Biochemist: The target is an HTH luxR-type domain-containing protein from Actinomycetes: MVGKPVLDEEDLRLLRLLAAGLPLETVARQLGLSERTVRRRIRAVCDRLGVNAPIQAVVWAVRRGML

The starting nanobody, numbered sequentially along its chain, is: DVQLQESGGGLVQAGGSLRLSCAASGSISSFDLVGWWRQAPGKEREFVARINSRGVIRLADSVKGRFTISIDSAENTLALQMNRLKPEDTAVYYCFAINIYEYWGQGTQVTVSS

Structural biologist: All structures and binding outcomes here are computed predictions, not measurements.

Biochemist: Do the binder changes R50->K, N52->K and Y101->S weaken or strengthen its grip?

Structural biologist: They weaken the predicted grip. Originally, binder Y101 rests against target G3, K4 and P5, while the other two residues graze target G50. The variant has no reliable placement, and no single change can be blamed.

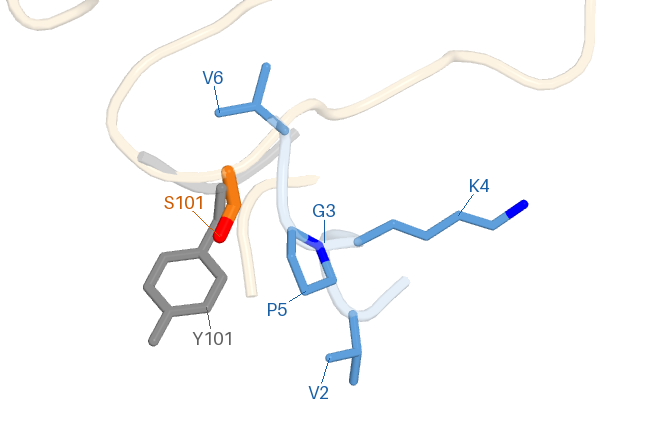
Y101->S beside target G3, K4 and P5, with the old side chain gray, the new one orange and target residues blue. Throughout, dashed lines are the polar contacts of just the one model drawn; the discussion ignores those that don't recur across predictions.

Biochemist: Would R58->K make a stronger or weaker binder?

Structural biologist: Neither; predicted binding is comparable. Arginine forms a salt bridge with target D47, which lysine hardly reaches, so that bridge seems dispensable.

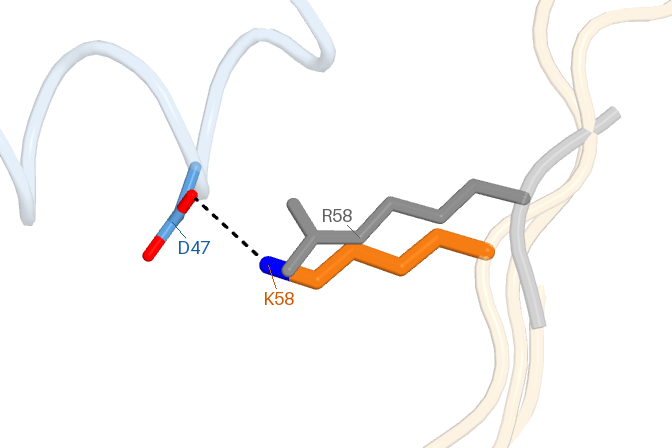
R58->K near target D47.

Biochemist: Does L33->Y reduce the binder's hold?

Structural biologist: No, the modelled hold is unaffected. Leucine contacts target G50; tyrosine adds target L49 and a hydrogen bond to the target R48 backbone, while binder R58 bonds to target N52. These additions bring no evident benefit.

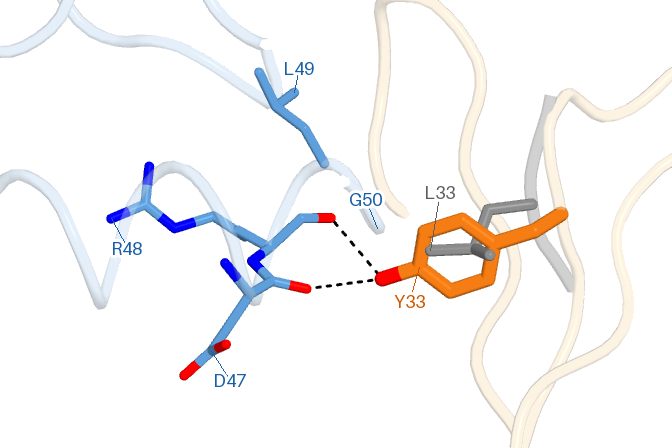
L33->Y near target R48, L49 and G50.

Biochemist: Before I order D32->N with R50->H, do they hurt binding?

Structural biologist: Yes, predicted binding suffers. Asparagine lacks the charge that pairs binder D32 with target R64, a plausible cost. But binder R50, which skims target D47 and G50, changes too, and the variant's placement is uncertain.

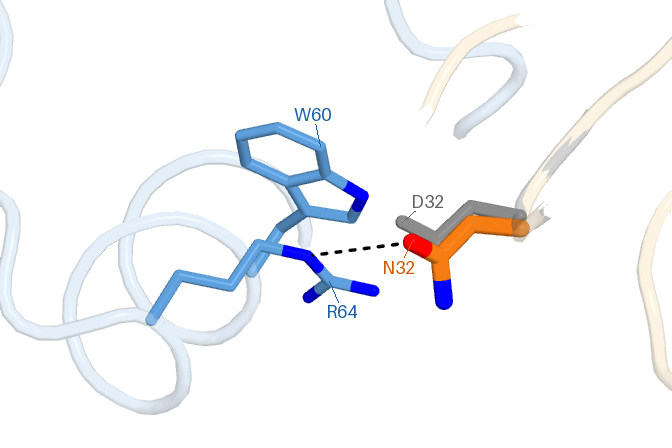
D32->N near target W60 and R64.

Biochemist: Does R58->F undermine what the current lead does well?

Structural biologist: No, it keeps pace in the predictions. Phenylalanine gives up the bridge to target D47 without finding another lasting contact, again suggesting the bridge matters little. The starting design remains the current lead.

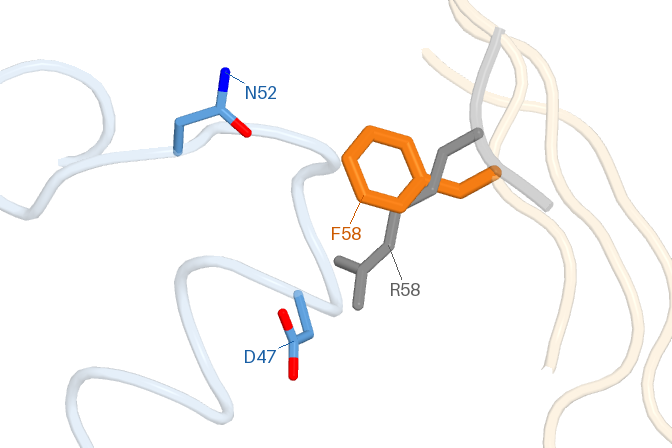
R58->F with target D47 and N52.

Biochemist: Characterise the effect of F96->Y with E102->Q.

Structural biologist: Favourable: predicted binding improves, and both carry forward. Tyrosine brushes target R48, where phenylalanine has no stable contact. Glutamine keeps the backbone pairing with target K4, trading salt bridges to target K4 and R48 for packing on target V6 and a hydrogen bond to the target P5 backbone. Its amide can donate that bond, unlike a carboxylate. Binder I98 also reaches target L49.

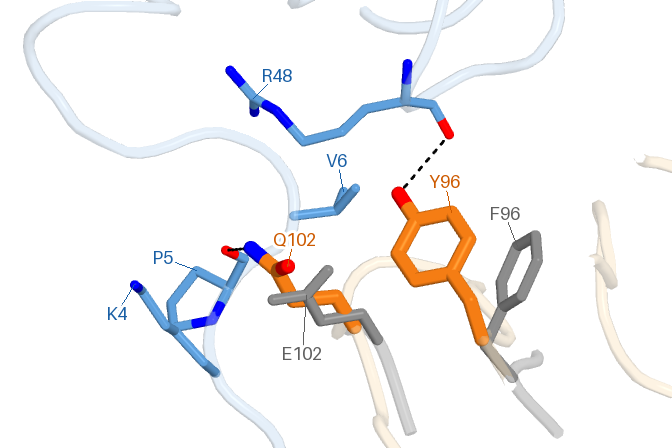
E102->Q and F96->Y near target K4, P5, V6 and R48.

Biochemist: Does R58->N weaken or strengthen the grip?

Structural biologist: It strengthens the predicted grip and joins the current lead. Arginine by now only grazes target N52, and asparagine makes no persistent contact, so the contacts don't explain the gain.

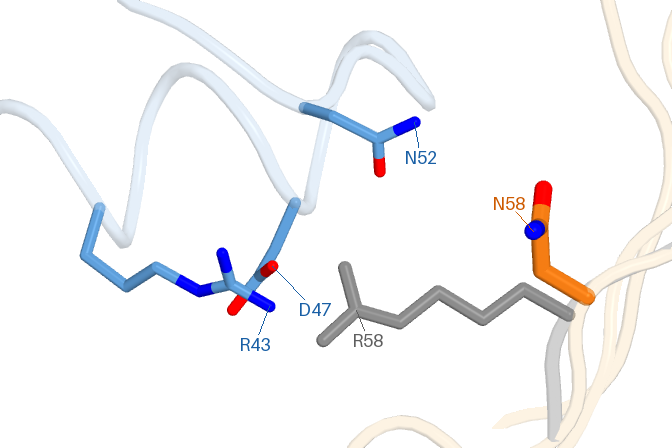
R58->N with target R43, D47 and N52.

Biochemist: With L33->V, would you call the binder stronger or weaker?

Structural biologist: Weaker, as modelled. Leucine sits against target G50, whereas the shorter valine scarcely reaches target L49 and G50. Binder R50 gains a hydrogen bond to target N52, but losses may outweigh it: binder Y96's bond to the target R48 backbone, and binder I100's contact with target M66.

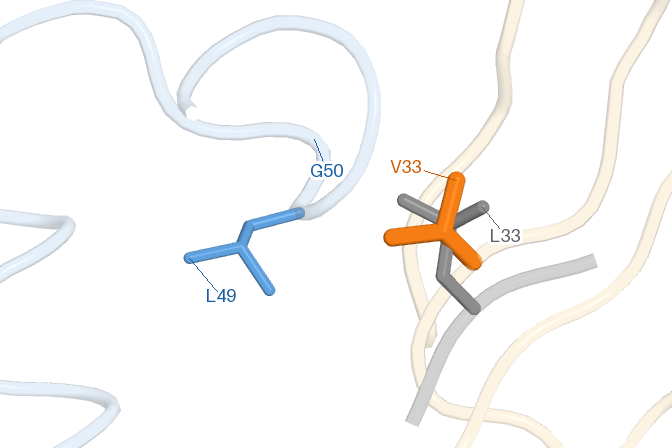
L33->V near target L49 and G50.

Biochemist: Does Q102->E reduce the hold?

Structural biologist: Yes, the predicted hold is reduced, so glutamine stays. Glutamate regains the salt bridge to target K4 but lets go of target P5 and V6. Binder Y96 loses its bond to target R48, and binder I98 leaves target L49, so the cost may extend to neighbouring contacts.

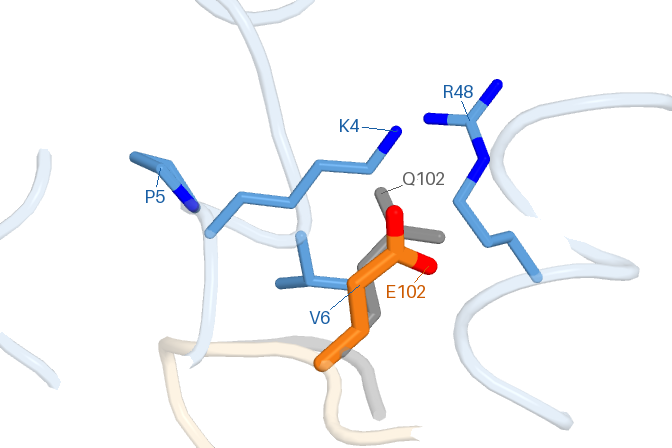
Q102->E near target K4, P5, V6 and R48.

Biochemist: Do R54->D, I98->G and I100->V together hurt binding?

Structural biologist: No, they help predicted binding greatly, and all are kept. Aspartate removes a positive charge near target R63, possibly easing repulsion. Glycine surrenders contacts with target V6 and L49. Valine retains the backbone bond to target V6 and packing on target M66, while shifting from target R64 to W60. Binder L33 gains target L49, and binder framework residue E44 forms a salt bridge with target R40. The credit can't be divided.

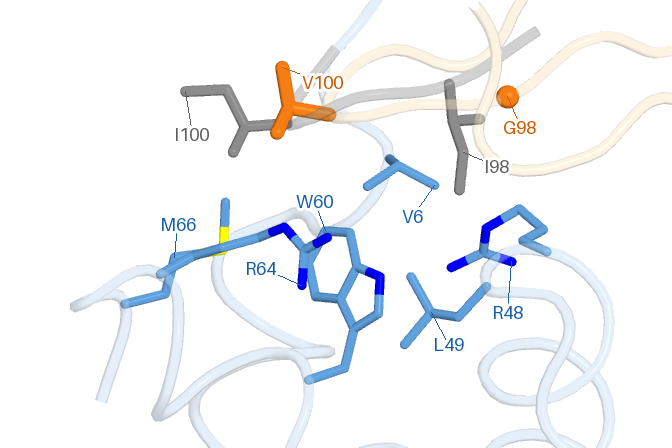
I100->V and I98->G near target V6, L49, W60, R64 and M66.

Biochemist: Do L33->R, Y96->Q and Q102->D undermine the current lead?

Structural biologist: Yes, predicted binding falls sharply. Arginine bonds to the target R48 backbone but leaves target G50. Binder position 96 loses its packing and hydrogen bond with target R48, and aspartate lacks the bond to target P5. Any of these losses could contribute.

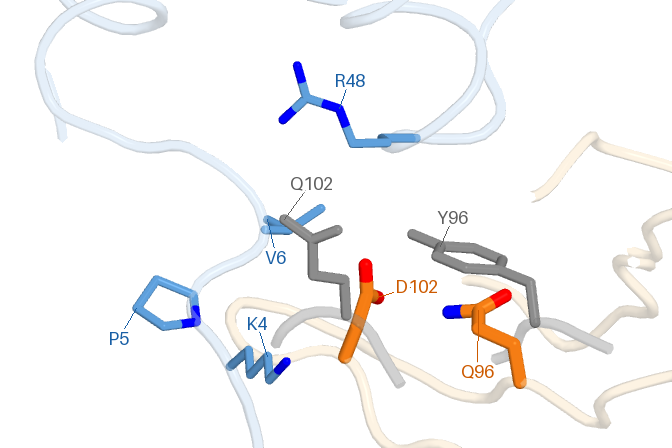
Q102->D and Y96->Q near target K4, P5, V6 and R48.

Biochemist: Characterise L33->Y on the current lead.

Structural biologist: Very unfavourable: predicted binding suffers badly. Leucine lies against target L49 and G50, while the tyrosine variant finds no dependable placement. Since tyrosine is tolerated in the starting design, the interface may now leave less room for a ring.

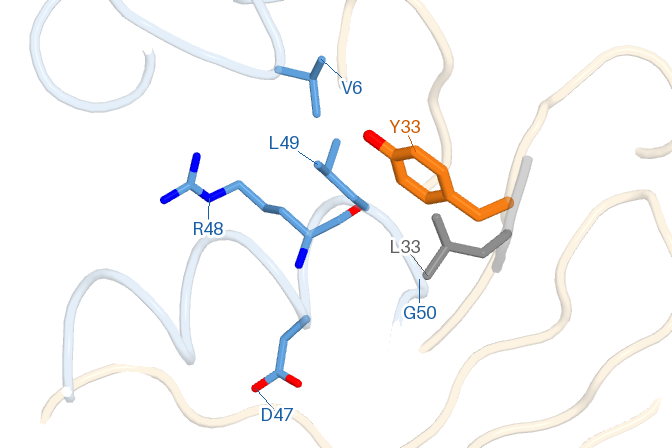
L33->Y with target R48, L49 and G50.

Biochemist: Do N99->Y, V100->F and Y103->V weaken or strengthen the grip?

Structural biologist: They greatly weaken the modelled grip. In the current lead, binder N99 skims target V6 and W60, binder V100 meets target W60 and M66, and binder Y103 covers target G3. Two new rings might crowd this patch, but the variant's position is too uncertain to tell.

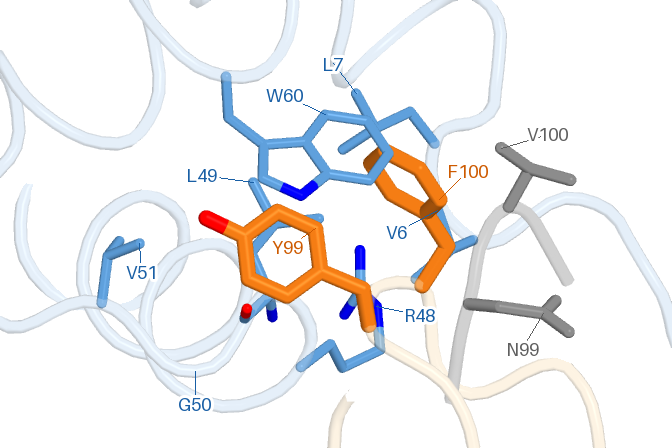
V100->F and N99->Y, laid onto the earlier design's pose, near target V6, L49 and W60.

Biochemist: Would N52->L give a stronger or weaker binder?

Structural biologist: Neither; it is predicted to be comparable, so asparagine stays. Leucine loses the hydrogen bond to the target G50 backbone, and binder L33 loses its packing. Binder R50 swaps its bond to target N52 for one to the target D47 backbone, perhaps compensating.

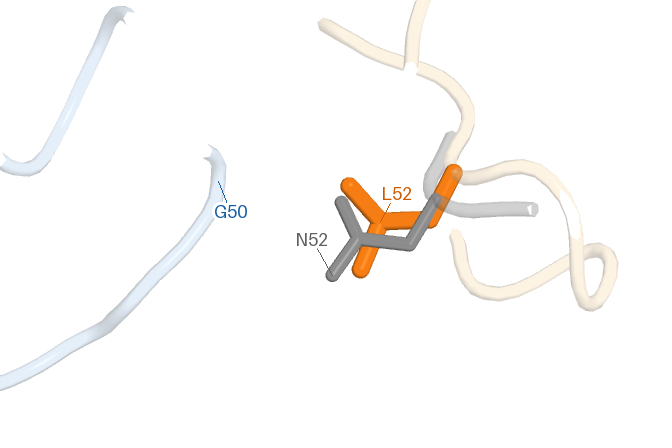
Binder N52->L near target G50.

Biochemist: Do Y96->F and Q102->E reduce the hold?

Structural biologist: Yes, the computed hold is much reduced. Without the hydroxyl, phenylalanine cannot hydrogen-bond to the target R48 backbone, and glutamate drops the bond to target P5. New salt bridges to target K4, R48 and D47 apparently fail to compensate.

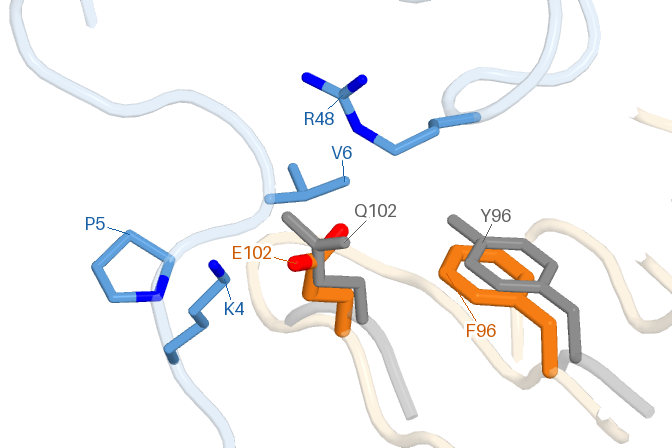
Q102->E and Y96->F near target K4, P5, V6 and R48.

Biochemist: Before L33->V goes on the order sheet, does it hurt binding in this background?

Structural biologist: No, it actually helps predicted binding and is kept. Valine now contacts target L49 and G50, as leucine does. Binder R50 gains a salt bridge with target D47 and a hydrogen bond to the target V51 backbone. Perhaps the intervening changes let a smaller side chain bring the surfaces closer.

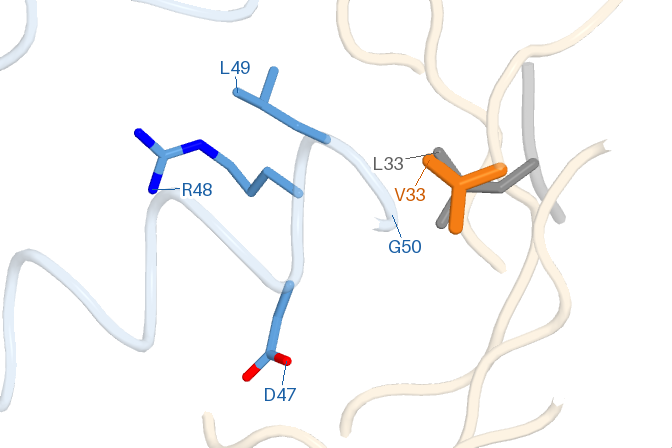
L33->V near target D47, L49 and G50.

Biochemist: Do V56->L, N58->L and Y103->E undermine the current lead?

Structural biologist: Yes, they undermine predicted binding. Binder position 56 loses a faint contact with target N52, and position 58 loses the hydrogen bond it now makes there. Glutamate only grazes target G3, which tyrosine's ring covers. Binder Y101 picks up target V2, but the losses probably count for more.

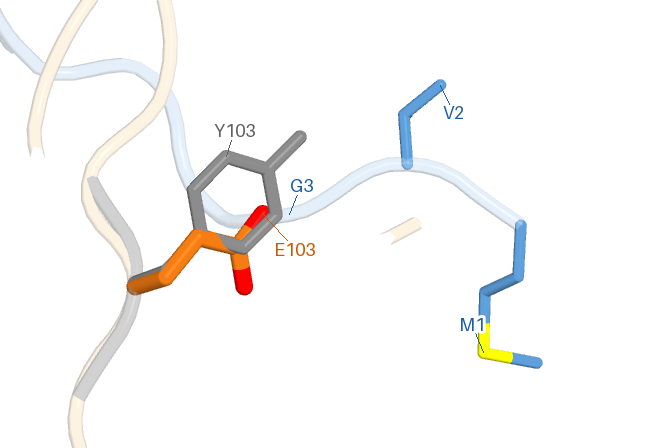
Y103->E near target M1, V2 and G3.

Biochemist: Characterise the effect of Q102->V.

Structural biologist: Strongly unfavourable: predicted binding drops steeply. Valine preserves the contacts with target K4 and V6 but loses the bond to target P5. That bond alone may not explain so large a drop; a short, branched, nonpolar side chain may also fit poorly.

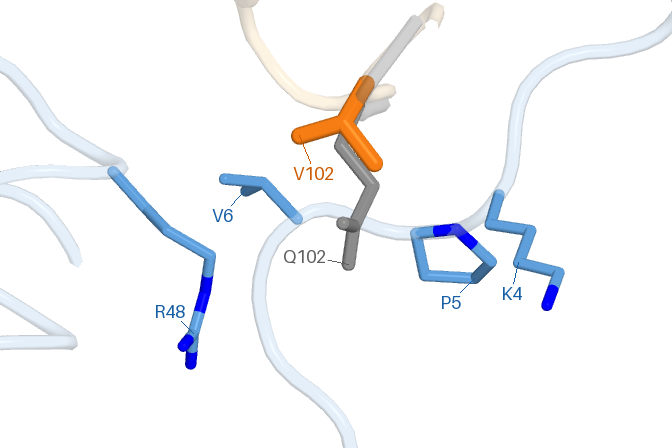
Q102->V near target K4, P5, V6 and R48.

Biochemist: Does Q102->E now weaken or strengthen the grip?

Structural biologist: Neither; the predicted grip is essentially unchanged, and glutamine stays. Glutamate exchanges the bond to target P5 for a salt bridge with target K4 and keeps touching target V6. Binder W37 and Y101 gain contacts with target R48 and P5, respectively, which may offset the loss.

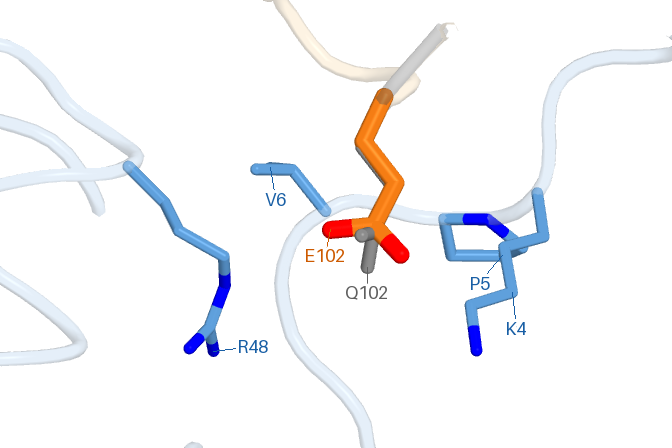
Q102->E beside target K4, P5, V6 and R48.

Biochemist: Which design is best overall?

Structural biologist: The one carrying L33->V, R54->D, R58->N, F96->Y, I98->G, I100->V and E102->Q. It is predicted to bind far better than the start, with a confidently modelled interface: DVQLQESGGGLVQAGGSLRLSCAASGSISSFDVVGWWRQAPGKEREFVARINSDGVINLADSVKGRFTISIDSAENTLALQMNRLKPEDTAVYYCYAGNVYQYWGQGTQVTVSS

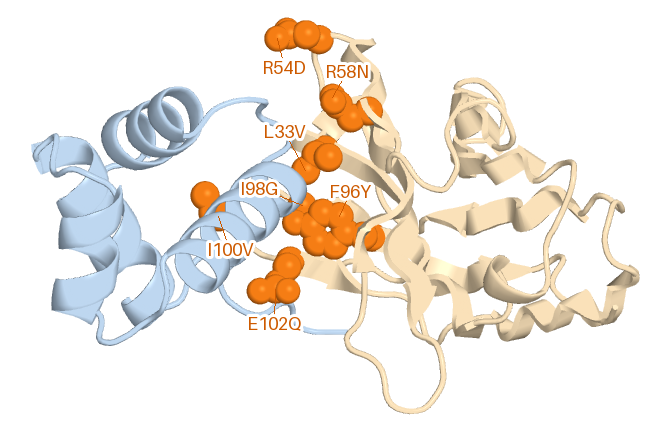
The final complex, with the target pale blue, the binder pale orange and side chains that differ from the start as orange spheres.

Biochemist: What does this target want from a binder?

Structural biologist: The predictions favour a CDR3 lying along the target's N-terminal loop, with binder positions 100 and 102 pairing backbone to backbone with target V6 and K4, and binder Y101 and Y103 against target G3. Binder position 102 suits a long polar side chain: glutamine most consistently, glutamate only in some backgrounds. Binder position 96 suits tyrosine, which bonds to the target R48 backbone.

Target L49 and G50 favour an aliphatic residue at binder position 33, its best size depending on context. Around this, binder D32 and R50 pair with target R64 and D47, while binder position 58 does best as asparagine. Binder D54, G98 and V100 are favoured as a set.

The predictions argue against valine at binder position 102 and, once the other changes are in, tyrosine at 33. More tentatively, since these changes come in groups, they discourage rings at binder 99 and 100, replacing binder D32 or R50, and giving up the binder tyrosines at 96, 101 and 103.